Side-chain swaps in a nanobody against an archaeal VapC toxin

The surface covered by this nanobody was largely helical, formed by a stretch near the target's N-terminus and by its C-terminal end, with hydrophobic side chains lying among charged ones. The target was an archaeal VapC family toxin from a type II toxin-antitoxin system. All structures and binding outcomes here were predicted by computation, and none was measured.

Target sequence: MSKRKIEGIIDASTFYPLLKKVGKSAASLLTRLAILDLTKYELGNVIWKEHMLGLIDDWKNCIENWSKIIEEMQTYSIKIQHLKYVENIAIERNLTFYDASYIYVSEANNLKLITLDEDMLNKCKNSISLDKFLIEHP

Starting nanobody: EVQLVESGGGLVQPGGSLTLSCAASGSTSDIHIMAWYRQAPGKKRELVAGISISGVTSYMDSVKGRFTISRDNAKNSVYLQMNSLRAEDTAVYYCAAIILILGIRVYWGQGTLVTVSS

Here is the predicted structure of the unmutated complex.
């Protein structure tokens, strides 16, 4: 089956709750979206944190299931030549370098940035909440 | 399986008001998004307004400020309050439900006609 055109970048603030709520059943949505290479590190850290807090028992199953979904998604990375542009976004918009990386990739590729982070929603023209994205792009 | 039944369509004068209702029935416990679309003769179906289970809304530009979408999660019902109606609002209005759990599926109602005419 051929890949569809990518409609947006999803960040960890949206991706993690979506995976917890819907799991593998979100495949039709997720194949339309991309993540950053950074996103898998963020997800791993959230799983670790929630395990340490007693909020999940079976972290191995979480990793196994989510890895299969991520494997099917397009992934963007920041390259060395991009660092100064990402840093400029971070400094000028008062964001972490990590958040600025999402904005850079979104803007450079003319892709929606799907996020639940209010700071990102306020500071990126291309940003949209998951619910608004689903309403507007069914 | 989900069935959607629209009601409240009819003939109304320009500047008038109308309330559309849509009730969902079936085997689902949660409908993530409920929305209204409309289709005028010879035109493509277009989003009018949508609302998520958490209350996030979106409206097409031409209806913003005139139409208000609301939902009753306990009744799986969505409502569209249409004020300051104009001739260009004439269309068949369709209710849609987007179910996120167990995959993303869109269900459609049969439509209700709204005619705005003198």

Residues were numbered sequentially along each chain, not by an antibody scheme. Each step altered the template, meaning the best design so far, and was compared with it. At the start, the binder's loops CDR1 and CDR2, with framework Leu47, covered the target between Asp131 and Glu136, while CDR3 reached target Leu29.

The first step combined Ile33Pro in CDR1 with Ile98Phe in CDR3, and predicted binding was reduced. Ile33 had rested against target Leu134 and Ile135, while Ile98 only grazed Leu134 and Pro138. The variant could not be placed reliably, leaving its contacts unknown. Proline restricts the backbone and phenylalanine adds bulk, so either might have disturbed the fit.

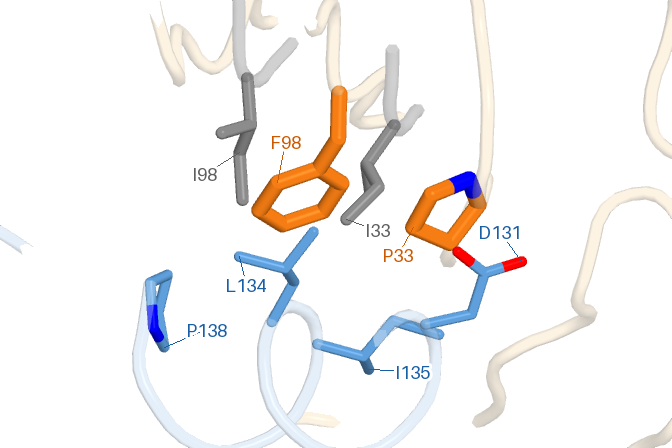
Ile33Pro and Ile98Phe, with old side chains in gray, new ones in orange, and target Asp131, Leu134, Ile135 and Pro138 in blue. Throughout, dashed lines are the polar contacts of just the one model drawn; the discussion ignores those that don't recur across predictions.

Ser58Tyr in CDR2, made with Ile104Gln in CDR3, ranked worse. Ser58 had lain against target Ile135 and Glu136, hydrogen bonding to the latter, and Ile104 had touched Leu29. No dependable complex emerged. A large ring at 58 or a polar amide facing leucine could each have been a poor match.

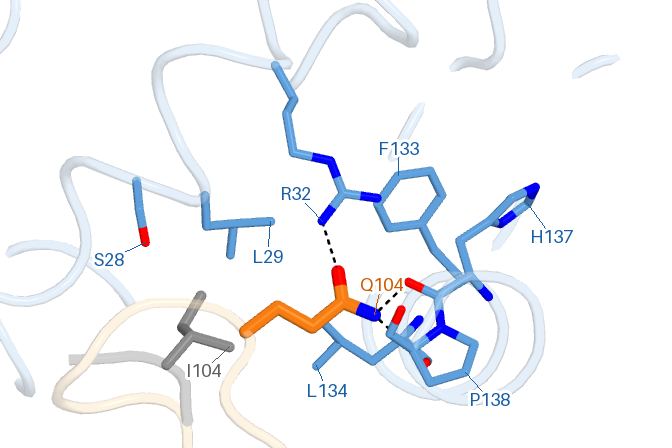
Ile104Gln, shown with target residues including Ser28, Leu29 and Arg32.

The CDR3 swaps Ile98Glu and Ile104Lys came out behind in the prediction, and the starting design remained the template. Both put charges where isoleucines had faced nonpolar target residues: Leu134 and Pro138 for position 98, Leu29 for 104. The cost of drawing a charge out of water was a plausible cause, though the new arrangement was uncertain.

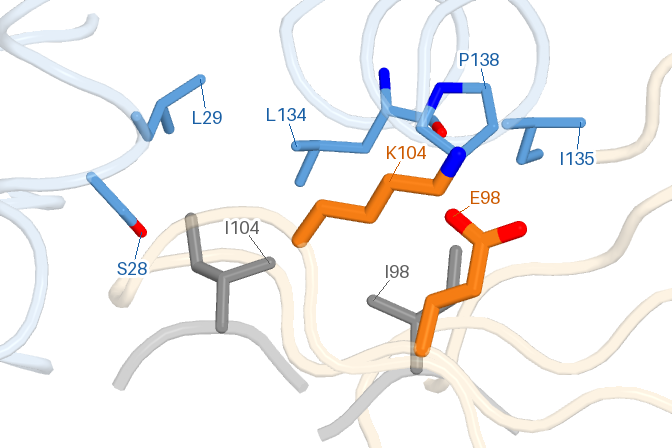
Ile98Glu and Ile104Lys overlaid on the template's pose, with target Leu29, Leu134 and Pro138.

The next step paired Ser58Ala with Ile104Tyr, and predicted binding was greatly improved. Ala58 gave up the hydrogen bond to target Glu136 but stayed against Ile135. Tyr104 kept the contact with target Leu29, added Ala26, and formed a backbone-to-backbone hydrogen bond with Ser25. Elsewhere in CDR3, Ile98 settled against target Pro138, Leu100 met target Leu134, and the backbone of Leu102 bonded to that of target Lys21. This suggested that the whole loop was better seated, although neither swap could be credited alone. Both were carried into the new template.

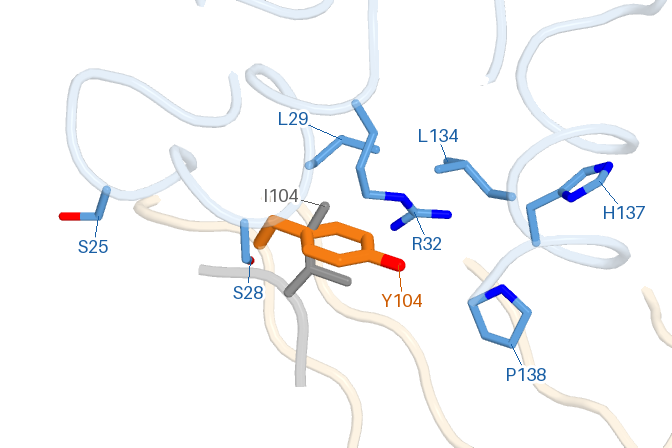
Ile104Tyr, with target residues including Ser25, Ser28, Leu29 and Arg32.

Leu102Arg, a single swap in CDR3, ranked far worse. Leu102 had met target Lys21 through a main-chain hydrogen bond, and the arginine variant had no trustworthy placement. Arginine could in principle make the same bond, so the trouble may have been its positive charge near the lysine.

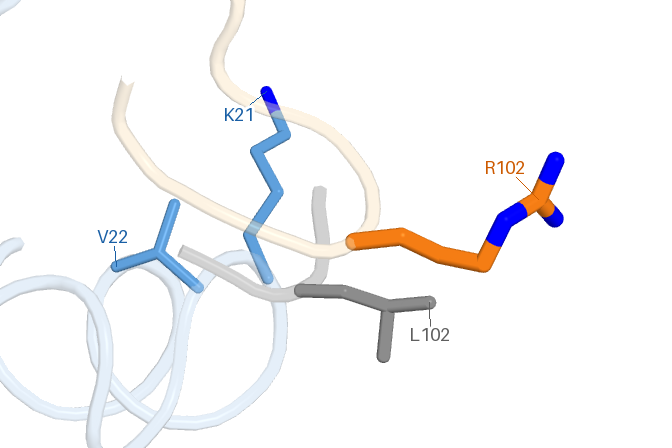
Leu102Arg beside target Lys21 and Val22.

With Leu102Val, predicted binding was sharply reduced. Val102 only brushed target Lys21, Val22 and Ser25. The backbone bond to Lys21 was gone, as were those from binder Gly103 to target Val22 and from binder Tyr104 to target Ser25. Valine branches right beside the main chain and restricts its angles more than leucine does, which probably changed the loop's shape. A chemically mild swap can thus cost its neighbors their contacts.

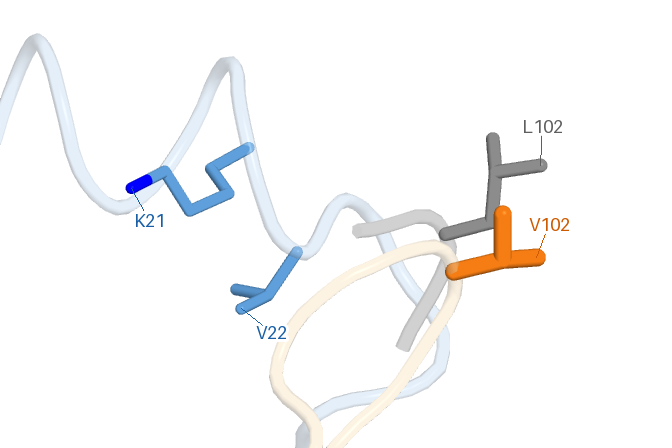
Leu102Val, drawn with target Lys21 and Val22.

One residue along, Gly103Leu came out far behind in the prediction. Gly103 had bonded backbone to backbone with target Val22, whereas the variant gave no credible complex. Having no side chain, glycine can approach closely and bend in unusual ways, and leucine may have prevented either.

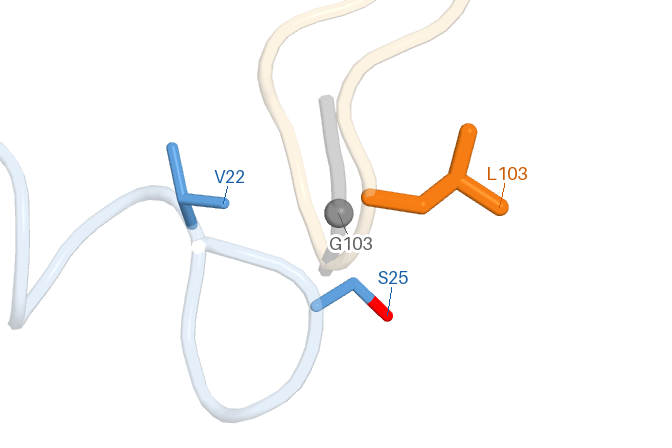
Gly103Leu near target Val22 and Ser25.

Ile33Tyr together with Gly50Tyr in CDR2 ranked far worse. In the template, Ile33 sat against target Asp131, Leu134 and Ile135, and Gly50 just reached Ile135. The new contacts could not be established, but two aromatic rings directed at the same part of the helix may have overfilled the space.

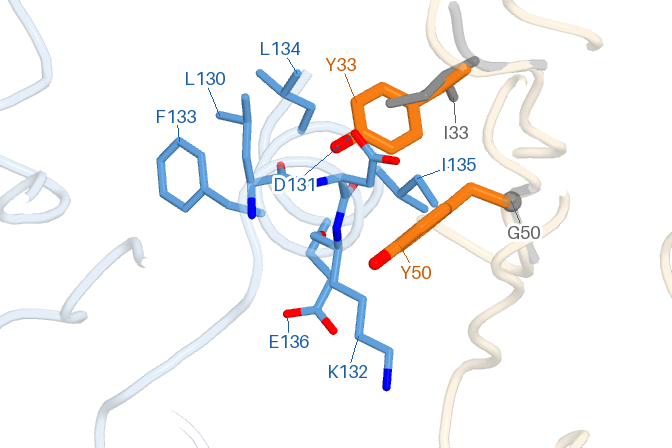
Ile33Tyr and Gly50Tyr superimposed on the template's pose, with target Leu130 through Glu136.

When Ile98Leu and Ile101Leu were made together in CDR3, predicted binding was greatly reduced. Ile98 had leaned on target Pro138 and Ile101 on target Lys21, and the variant's position was unresolved. Leucine matches isoleucine in size and differs in branching, so shape may have mattered, but the contacts did not explain so large a loss.

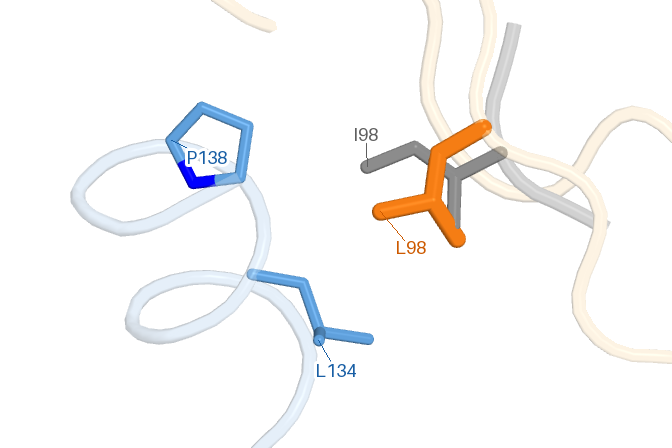
Ile98Leu with target Leu134 and Pro138.

The step joining Gly50Ile and Gly103Asn fell far behind in the prediction. It added side chains where one glycine had skimmed target Ile135 and the other had bonded to the backbone of target Val22. With no reliable structure to inspect, crowding at either site or altered loop geometry remained possible explanations.

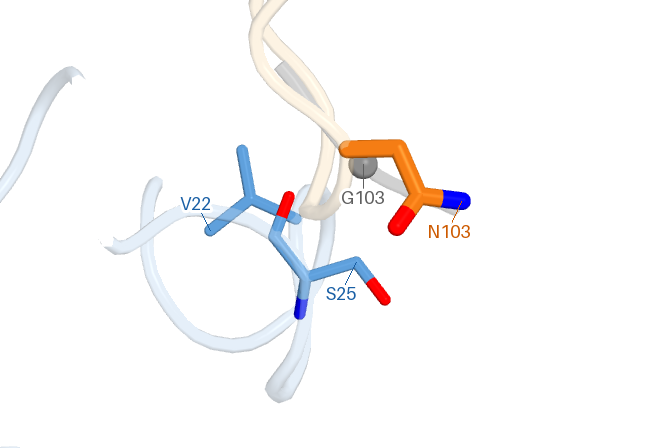
Gly103Asn laid onto the template's pose, with target Val22 and Ser25.

Ile33Arg, accompanied by Val106Ala in CDR3, ranked far worse. Ile33 had fitted against target Asp131, Leu134 and Ile135, while Val106 had only a glancing contact with Pro138. The variant was not placed with confidence. Arginine can pair with aspartate, but it probably suited the adjacent hydrophobic residues poorly, and the smaller side chain at 106 may also have contributed.

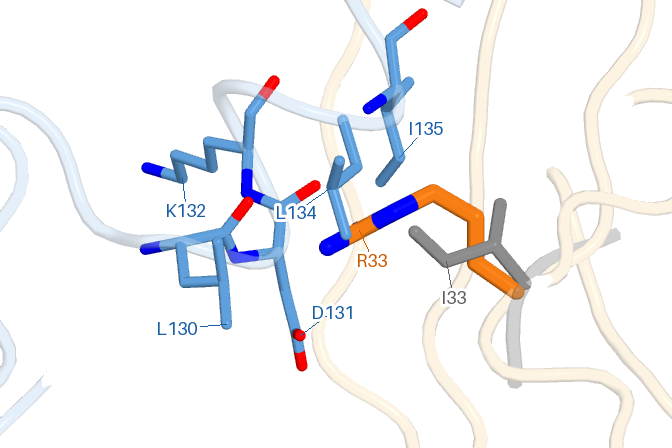
Ile33Arg overlaid on the template's pose, with target residues including Asp131, Leu134 and Ile135.

For Ala58Thr with Ile101Leu, predicted binding was strongly reduced. Ala58 had touched target Ile135 and Ile101 target Lys21, and their replacements could not be located reliably. Ile101Leu had now appeared in two heavy losses, which cast suspicion on it without separating it from its partners. The template was still the Ala58 and Tyr104 design.

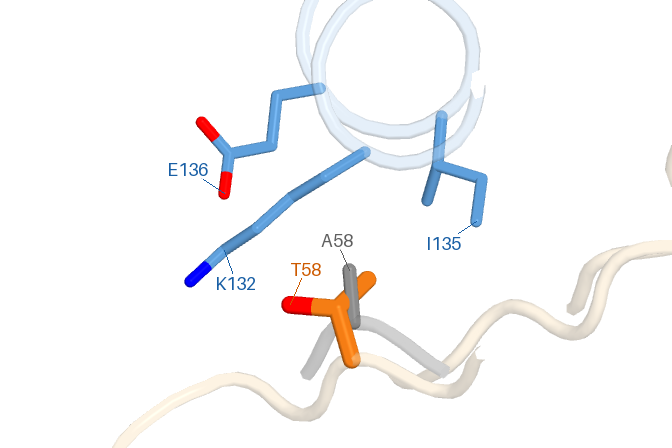
Ala58Thr alongside target Lys132, Ile135 and Glu136.

Leu102Gly came out ahead in the prediction and became the template. Gly102 kept the backbone hydrogen bond with target Lys21, so the leucine side chain was dispensable, though no new contact accounted for the gain. One reading fitted all the residues seen here: the loop needed a bend that glycine made easily, leucine tolerated and valine resisted, while arginine brought an unfavorable charge.

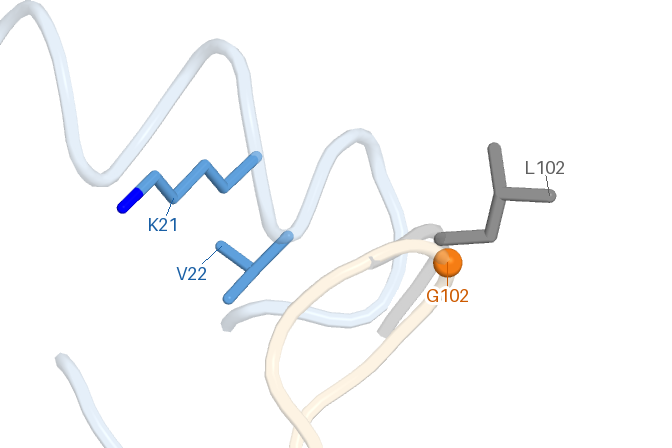
Leu102Gly next to target Lys21 and Val22.

Ile51Thr in CDR2 plus Ile101Val in CDR3 ranked better, and both swaps entered the template. Position 51 stayed in marginal contact with target Ile135, and the shorter Val101 now only grazed target Lys21. The gains lay elsewhere: binder Ser54 recovered a hydrogen bond to target Asp131 that the starting design had made, and binder Ala58 reached target Lys132. CDR2 may have shifted favorably, though which swap mattered was unclear.

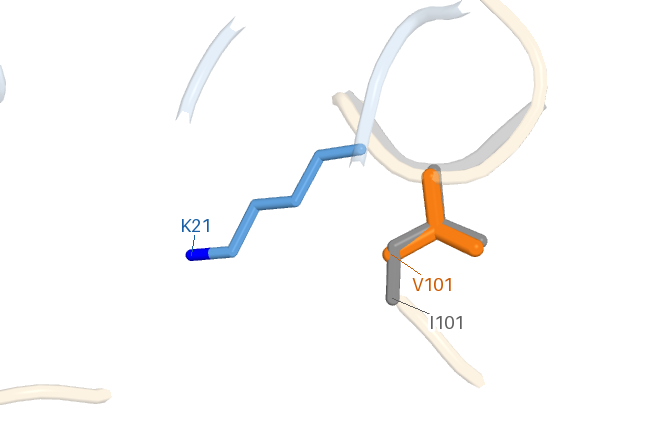
Ile101Val and target Lys21.

With Ser52Asn in CDR2, predicted binding was reduced. Like serine, Asn52 touched target Asp131 and hydrogen bonded to it. Around it, however, binder Ser54 lost its bond to Asp131, Val56 drew away from that same residue, and Ala58 left target Lys132. Binder Ile98 gained contact with target Leu134, apparently too little to compensate. The longer side chain seemed to keep its own bond by displacing its neighbors.

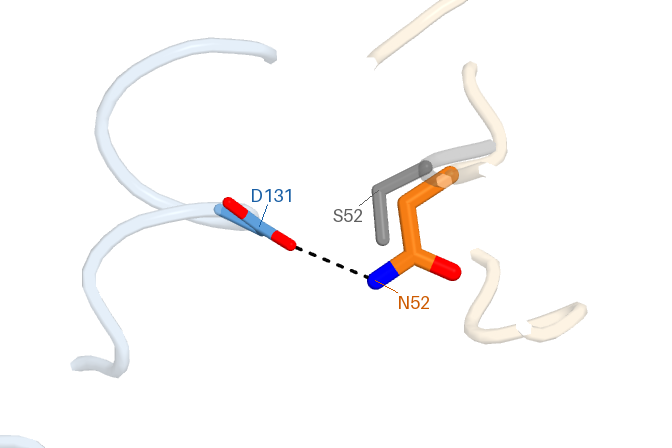
Ser52Asn beside target Asp131.

His32Asn in CDR1 and Val56Ile in CDR2 together came out behind in the prediction. Asn32 preserved the hydrogen bond to target Asp131 but lacked the packing that histidine had supplied. Ile56 met target Asp131 and Lys132 as valine had, and binder Ile98 gained contact with target Leu134. Losing the ring was a plausible cause, but extra bulk at 56 could not be excluded.

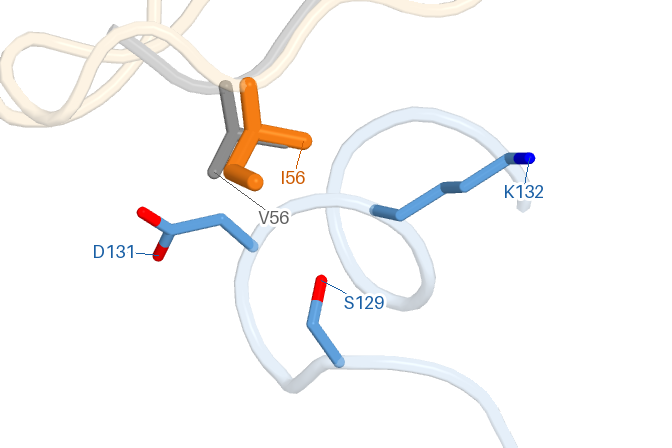
Val56Ile with target Ser129, Asp131 and Lys132.

Gly50Ala combined with Tyr104Met ranked far worse, leaving the template as it was. Gly50 had lain just within reach of target Ile135, while Tyr104 had rested on Leu29 and bonded to the backbone of Ser25. No convincing placement was obtained. Flexible methionine may have supported the loop less well than a ring, or even a methyl group at 50 may have been too much.

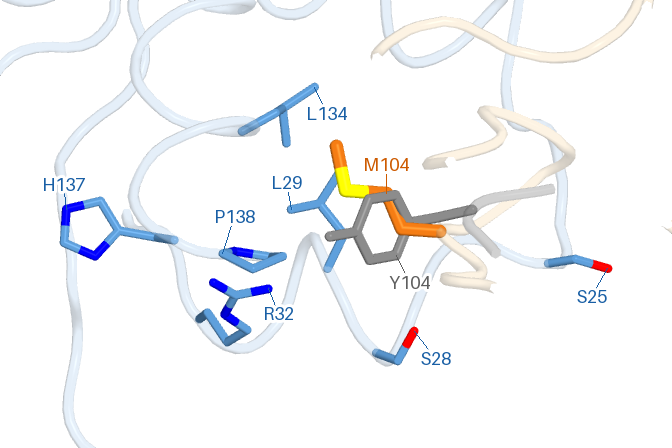
Tyr104Met, with target residues including Ser25, Leu29 and Arg32.

The best design overall therefore carried Ile51Thr, Ser58Ala, Ile101Val, Leu102Gly and Ile104Tyr. It ranked far better than the start, and its interface was predicted with confidence.

Final nanobody: EVQLVESGGGLVQPGGSLTLSCAASGSTSDIHIMAWYRQAPGKKRELVAGTSISGVTAYMDSVKGRFTISRDNAKNSVYLQMNSLRAEDTAVYYCAAIILVGGYRVYWGQGTLVTVSS

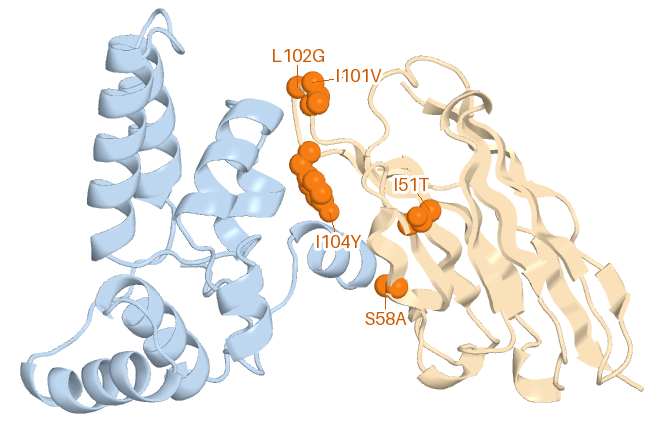
The whole final complex, with the target in pale blue, the binder in pale orange and side chains that differ from the start as orange spheres.

The predictions favored a binder that held two parts of this target in different ways. At the C-terminal end, target Asp131 took hydrogen bonds from binder His32, Ser52 and Ser54, with serine preferred over asparagine at 52. Nonpolar binder residues of modest size, Ile33, Leu47, Val56 and Ala58, covered the surrounding helix. Binder Ile98 and framework Tyr37 and Trp108 lay against target Pro138, and Tyr37 also bonded to the backbone of target Ile135.

Along the N-terminal stretch, the predictions favored main-chain pairing, with binder Gly102, Gly103 and Tyr104 bonding to target Lys21, Val22 and Ser25 respectively. Glycine was the best residue tried at both 102 and 103. Hydrophobic contacts flanked this pair, with binder Leu100 against target Leu18, Lys21, Val22 and Leu134, and the aromatic Tyr104 against target Leu29.

The clearest things to avoid, each tested alone, were arginine or valine at binder position 102, leucine at 103 and asparagine at 52. Paired swaps argued less directly against replacing Ile33 or Ile98, adding a side chain at 50, enlarging 58, or placing leucine at 101 or a long flexible residue at 104. Overall, the predictions favored compact side chains around the C-terminal helix and a CDR3 free to lay its backbone against the target.